A tryptophan on a helix is the landmark of this site on a putative kinase from the Klebsiella/Raoultella group. The binder placed against it is a 66-residue minibinder. All structures and effects on binding described here come from computation, not experiment.

Target sequence: MAILSIGFACFDQFFFLNEWPQENTKNFCHDFIESGGGPAANAAWLLGLWGEEVYYIGHLQQDLYGQRIIDEFAEAGVDTSQVVFSDDMITPLASVLVNRLTGSRTIITRKMQTPPSLTYEQKLKLDDLAERLIASEEPVTILIDGHEAEISEYLIKKLPNARVVMDGGSLRASNIKTGGLD

Starting binder sequence: MRGYEILGASVYRLVEGLAIALVLVREGDEEEEQLLLVDANDPQNPRVYARIVVDAEGRVVATYDP

Structure prediction before any mutation:
């Protein structure tokens, strides 16, 4: 079974603080942790670690943060051959301030509101993937998180027998779904 | 996840790669789908905390695994 995880990938930087900072001050964090994030990326990462045949598909830039995200996927056994790189893309980056006394998280995210449109050549790469999956006759699941709508819609059309599952975000009352085509 | 066919997942990563997941599965030969609440703190040894199914009356039922 092949799993296509289509959506948001972000590079998260966590700053753990013992005191909440005031404006116009210098502060030092207690701990610092970096990791990949985003709903589609998290799903791909865990499923890759579990040995599933997983593709992450979404927009990244060929920059330092994009490469860190790709490297983390590779370590987890996630196929990244279908990642869409674009010069017009900004790899999403988040700074997460964690207040260790309260457990609160304050998130500052740098991202584009809408990723660049797919080029003809990028669509041809997606076509090649879809044709291989159809020819193999293996079951396909498409996981979507609401980000990357153009890629999601394109591949859903190209894989009409795929099961579609939407991840609307963890534990919000309106977002637990079992979606499927068939 | 031994004994399960994974149909989908929603994954929340915590700190240092720790994960909590809602995993849609089919177990063994059964046609019935289940939603599992999984602690994947060690990805090689995931722990199922709860199983969520819809009963014949449309009610959501959760059972906890030890």
């Amino acid at each position: 079974m092949a799993i296509l995880s289509i959506g948001f990938a972000c590079f998260d930087q966590f700053f753990f603080l013992n005191e909440w900072p005031q404006e116009n001050t210098k502060n030092f964090c207690h701990d610092f942790i970096e990791s990949g994030g985003g709903p589609a990326a998290n799903a791909a990462w865990l499923l890759g670690l579990w040995g599933e045949e997983v593709y992450y598909i979404g927009h990244l830039q060929q920059d330092l943060y994009g490469q860190r995200i790709i490297d983390e996927f590779a370590e987890a056994g996630v196929d990244t051959s279908q990642v869409v790189f674009s010069d017009d893309m900004i790899t999403p980056l988040a700074s997460v301030l964690v207040n260790r006394l309260t457990g609160s998280r304050t998130i500052i995210t740098r991202k584009m509101q809408t990723p660049p449109s797919l080029t003809y050549e990028q669509k041809l790469k997606l076509d090649d993937l879809a044709e291989r999956l159809i020819a193999s006759e293996e079951p396909v699941t498409i996981l979507i998180d609401g980000h990357e709508a153009e890629i999601s819609e394109y591949l859903i059309k190209k894989l009409p027998n795929a099961r579609v599952v939407m991840d609307g975000g963890s534990l919000r009352a309106s977002n637990i779904k079992t979606g499927g085509l068939d | 996840m031994r004994g399960y066919e994974i149909l989908g997942a929603s994954v929340y990563r915590l700190v240092e790669g720790l994960a909590i997941a809602l995993v849609l599965v089919r177990e063994g030969d059964e046609e019935e789908e289940q939603l599992l609440l999984v602690d994947a703190n060690d990805p090689q040894n995931p722990r199922v905390y709860a199983r969520i199914v819809v009963d014949a009356e449309g009610r959501v039922v959760a059972t906890y695994d030890p």

That tryptophan, target W50, initially meets binder M1, I6, V23, V38, P43 and P46. The binder's first strand runs along target N42, A43, L46 and L47, while binder L7 and E33 engage target R163. Each candidate is made from, and compared with, the best design so far, called the parent.

## Candidate 1: A19->T

The modeled complex suggests that A19->T tightens binding relative to the starting design. On the binder's second strand, alanine and threonine both only graze target W45, though binder P43 gains a contact with target L46. Threonine is beta-branched and suits strands, so it may help by steadying the binder. The substitution is kept.

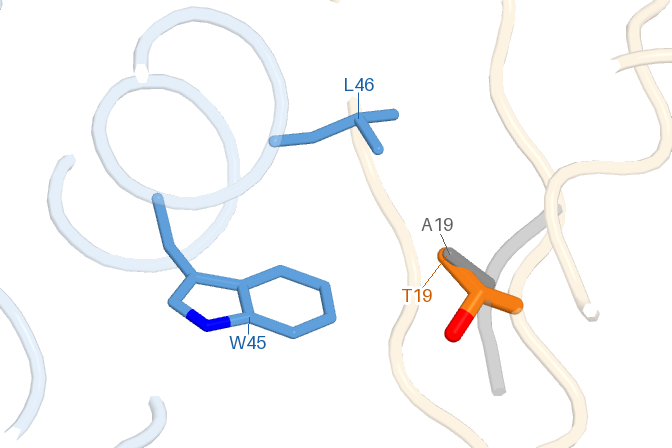
A19->T beside target W45 and L46, with the old side chain in gray, the new one in orange and target residues in blue. Each close-up shows one of several predicted models, with close polar atoms joined by dashes; a bond that most other predictions lack is treated as absent in the text.

## Candidate 2: A40->L

Once A40->L is introduced, the design is predicted to become a far weaker binder. In the parent, this loop alanine rests against target L46; with leucine, the binder cannot be placed reliably. The space probably accommodates only a small side chain, and A40 stays.

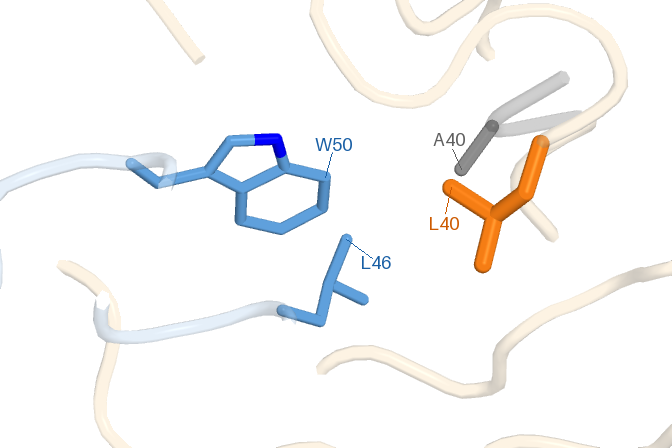
A40->L with target L46 and W50.

## Candidate 3: E33->P

Introducing E33->P brings essentially no shift in predicted binding. The binder loop gives up its salt bridge to target R163, the binder repositions, and its P43 leaves target L46. Either the salt bridge is dispensable or proline's rigidity compensates for its loss. The parent is retained.

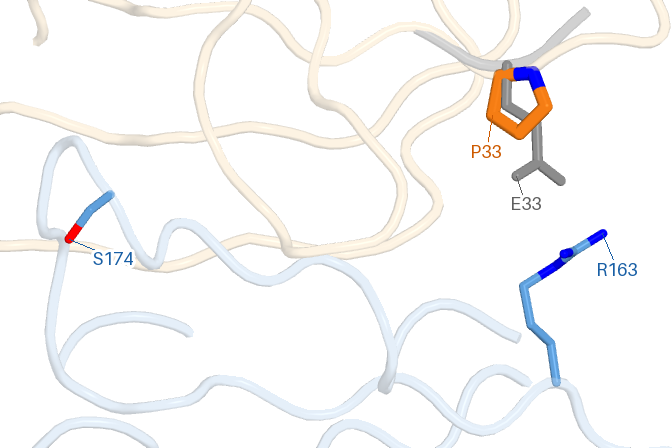
E33->P with target R163 and S174.

## Candidate 4: A9->I and L14->F

Once A9->I and L14->F are in the sequence, affinity is expected to be higher. Both lie on the first strand. Where A9 meets only target L47, I9 reaches A43, L47 and W50. Binder L14 brushes target R105, and its replacement has no lasting contact.

The binder shifts, losing the backbone hydrogen bond from its L7 to target T141 and the contact of its P43 with target L46. Fuller hydrophobic packing by I9 is a plausible source of the gain, although neither substitution is tested alone. Both carry forward.

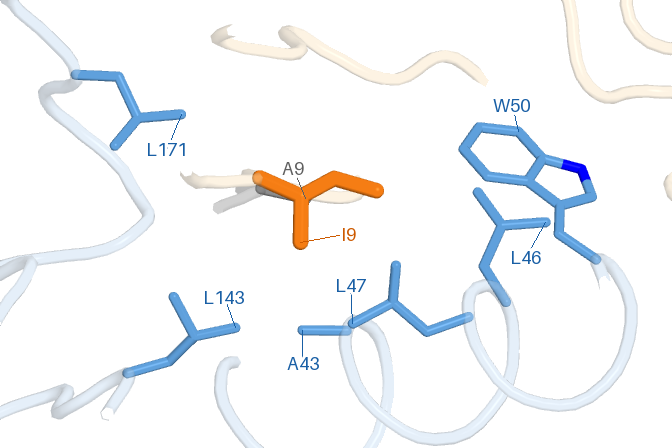
A9->I among target A43, L46, L47, W50, L143 and L171.

## Candidate 5: E5->I

The modeled complex suggests that E5->I leaves binding about level with the parent. On the first strand, glutamate lies against target M1, which isoleucine hardly reaches. Binder L7 and P43 recover the contacts just lost, but binder R13 loses its salt bridge to target E72. These changes may offset one another, and E5 stays.

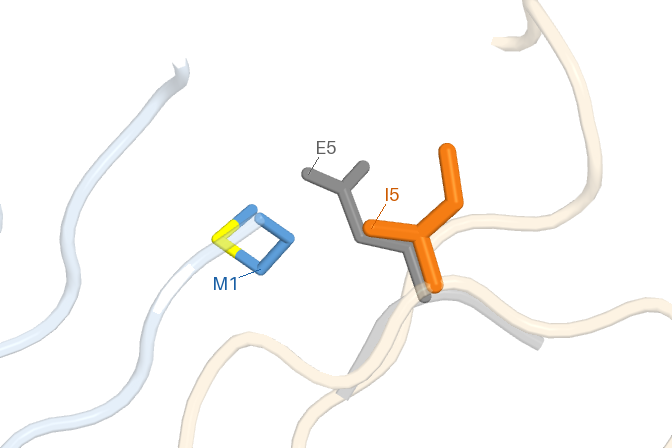
E5->I beside target M1.

## Candidate 6: V11->I and E33->S

With V11->I and E33->S introduced, the design becomes a much weaker binder in the prediction. The parent's V11, on the first strand, nestles against target N42, A43 and L46, and its E33 pairs with target R163. The candidate has no dependable bound arrangement. Since proline is tolerated at position 33, crowding at position 11 is the likelier cause, but serine may contribute. Neither is kept.

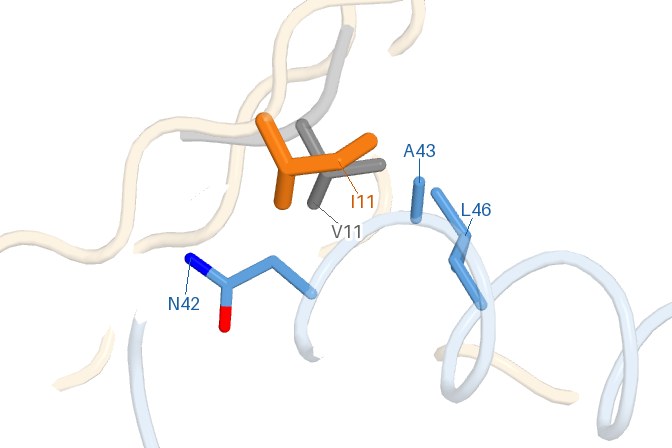
V11->I with target N42, A43 and L46.

## Candidate 7: V38->I and A40->R

Introducing V38->I and A40->R produces a steep decline in computed binding. Position 38, on the third strand, trades target W50 for L46, while R40 loses alanine's contact with L46. The binder moves, so that its I6 leaves target L47 and E52 and its I9 leaves target A43.

New contacts, including a salt bridge from binder E5 to target R163, do not make up the loss. The added bulk seems to unseat the binder from the helix, consistent with A40->L. Both substitutions are discarded.

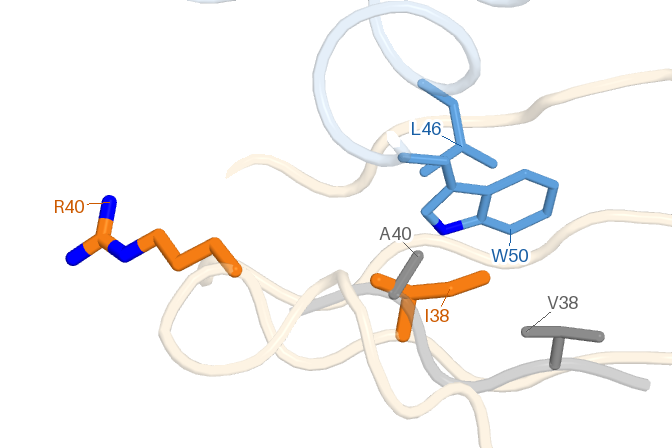
V38->I and A40->R near target L46 and W50, with the old binder laid onto the new pose.

## Candidate 8: L7->S

Once L7->S is in the sequence, predicted affinity is far lower. This first-strand leucine lies against target R163, and the serine variant settles into no convincing complex. Leucine can cover the hydrocarbon stem of an arginine, a role for which serine is probably too short and polar. L7 stays.

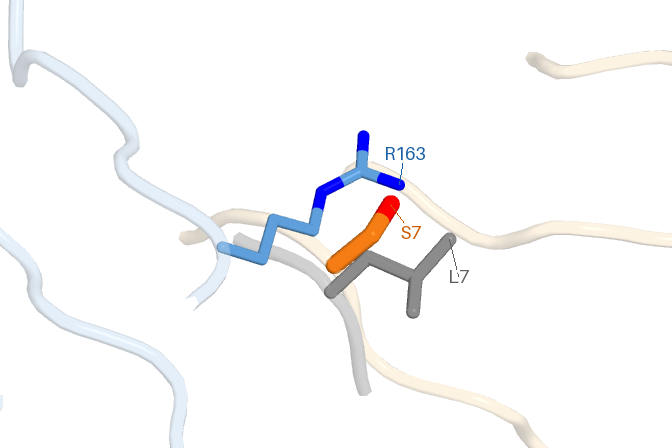
L7->S beside target R163.

## Candidate 9: E5->Q and V15->P

The modeled complex suggests that E5->Q with V15->P makes little difference to binding. Glutamine preserves the contact with target M1, and the loop proline meets target F14, F16 and R105 just as valine does. Binder E16 also comes to touch target F16. Largely conserved packing fits the neutral result, and the parent stands.

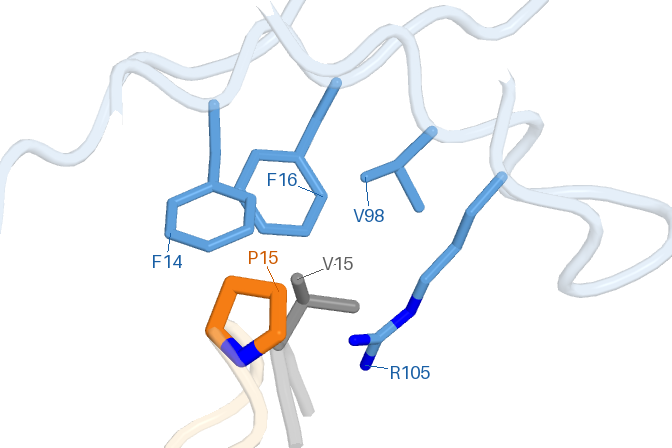
V15->P with target F14, F16, V98 and R105.

## Candidate 10: E33->R and G58->Y

Once E33->R and G58->Y are introduced, the design is expected to bind much more weakly. Arginine removes the salt bridge to target R163, and loop position 58 has no persistent target contact before or after. Binder E5 pairs with R163 instead and binder P43 regains target L46, but binder I9 loses target A43. Repulsion between the arginines or loss of a flexible glycine could be responsible, and the pair is dropped.

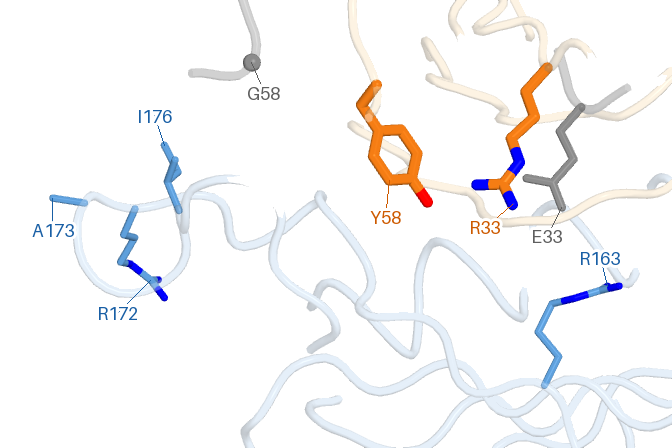
E33->R and G58->Y with target R163, R172, A173 and I176.

## Candidate 11: E33->G

Introducing E33->G gives a decline in predicted binding. Target R163 again pairs with binder E5 in place of E33, and binder I9 loses target A43, while binder L7 and P43 pick up target I176 and L46, respectively. Proline gives up the same salt bridge without penalty, so added loop flexibility may be what matters here. E33 stays.

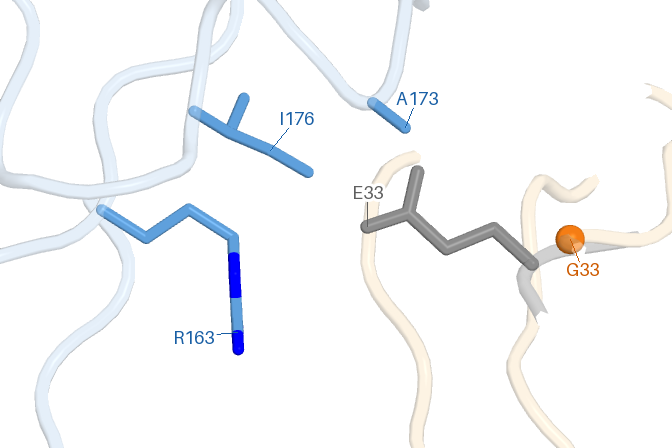
E33->G with target R163, A173 and I176.

## Candidate 12: V11->Y and G58->Q

With V11->Y and G58->Q in the sequence, computed affinity is far lower. The parent's V11 fits against target N42, A43 and L46 and its G58 has no regular partner; the candidate cannot be positioned with confidence. Tyrosine is probably too large for the valine's place, although the loss of glycine may also count. Neither carries forward.

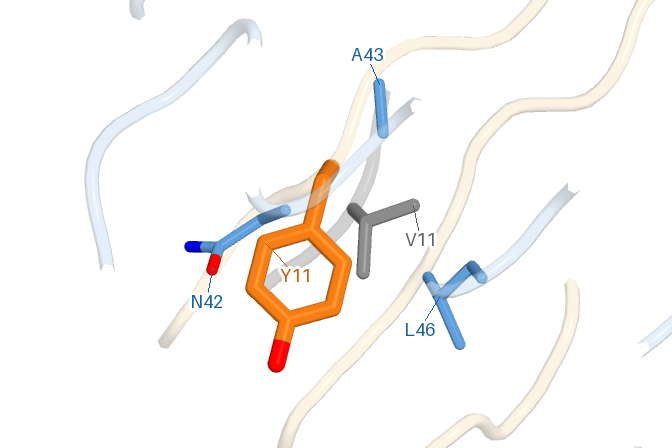
V11->Y with target N42, A43 and L46.

## Candidate 13: Y12->Q and T19->V

The modeled complex suggests that Y12->Q with T19->V strengthens binding over the parent. On the first strand, Y12 skims target G168, and Q12 holds no consistent contact in this candidate. V19 now packs against target W45, which threonine only grazes, and binder P43 returns to target L46.

Valine keeps threonine's branched shape but replaces its hydroxyl with a methyl, plausibly a better match for the tryptophan ring. The effects of the two substitutions are not separated, and both are kept.

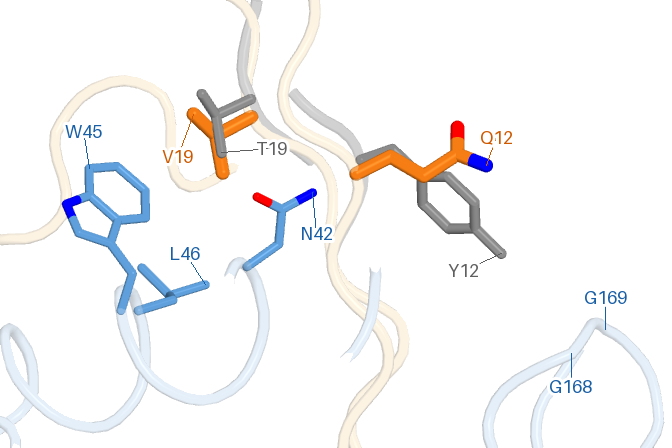
Y12->Q and T19->V with target N42, W45, L46, G168 and G169.

## Candidate 14: L18->R

Once L18->R is introduced, the design is predicted to become a tighter binder. Neither residue at this second-strand position maintains contact with the target, and binder P43 slips off target L46. The contacts do not explain the gain. R18 is kept.

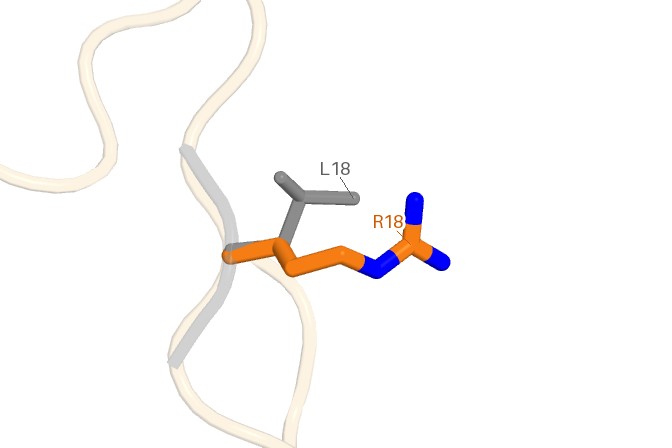
L18->R, with no target residue close enough to be drawn.

## Candidate 15: I6->R

Introducing I6->R brings a large decline in modeled binding. On the first strand, I6 sits against target L47, W50 and E52, whereas the arginine variant yields no trustworthy placement. Putting a charge into this mostly hydrophobic patch likely costs more than any pairing with E52 could return. I6 stays.

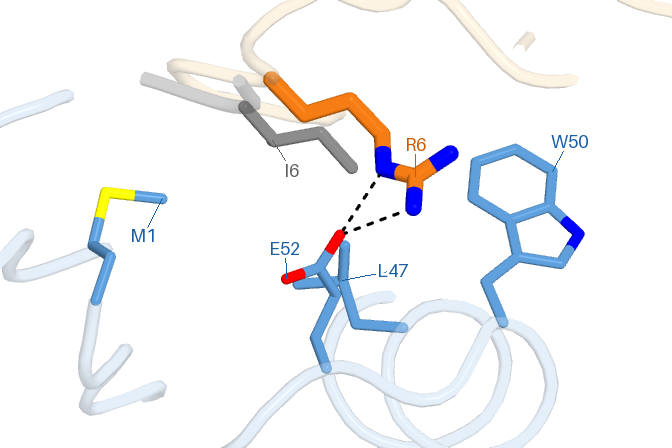
I6->R with target M1, L47, W50 and E52.

## The resulting design and the target's preferences

Candidate 14 is the best design overall and is predicted to bind far better than the start. It carries A9->I, Y12->Q, L14->F, L18->R and A19->V, the last by way of threonine.

Final binder sequence: MRGYEILGISVQRFVEGRVIALVLVREGDEEEEQLLLVDANDPQNPRVYARIVVDAEGRVVATYDP

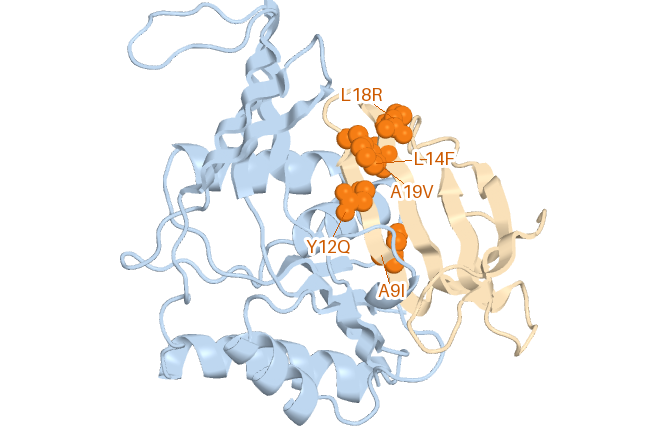
The whole final complex, with the target in pale blue, the binder in pale orange and side chains that differ from the start as orange spheres.

The predictions favor a closely fitted hydrophobic face against the target helix bearing W45 and W50. Binder I6 and I9 cover target L47 and W50, V11 sits against N42, A43 and L46, V19 meets W45, and V38 and a small A40 rest on W50 and L46. Beyond the helix, target R163 favors leucine over serine at binder position 7, and target F14 and F16 accept valine or proline at position 15.

Polar contacts surround this face in the final model, including binder S10 with target D167, R13 with E72, E33 with R163, and Q12, which now hydrogen-bonds to the G169 backbone. Their individual value is less certain. Binder position 5 is permissive, and position 33 tolerates proline but fares worse with glycine.

The predictions argue most directly against arginine at binder position 6, a small polar residue at 7 and added bulk at 40. On the evidence of paired substitutions only, they also disfavor enlarging V11 or V38 and replacing G58.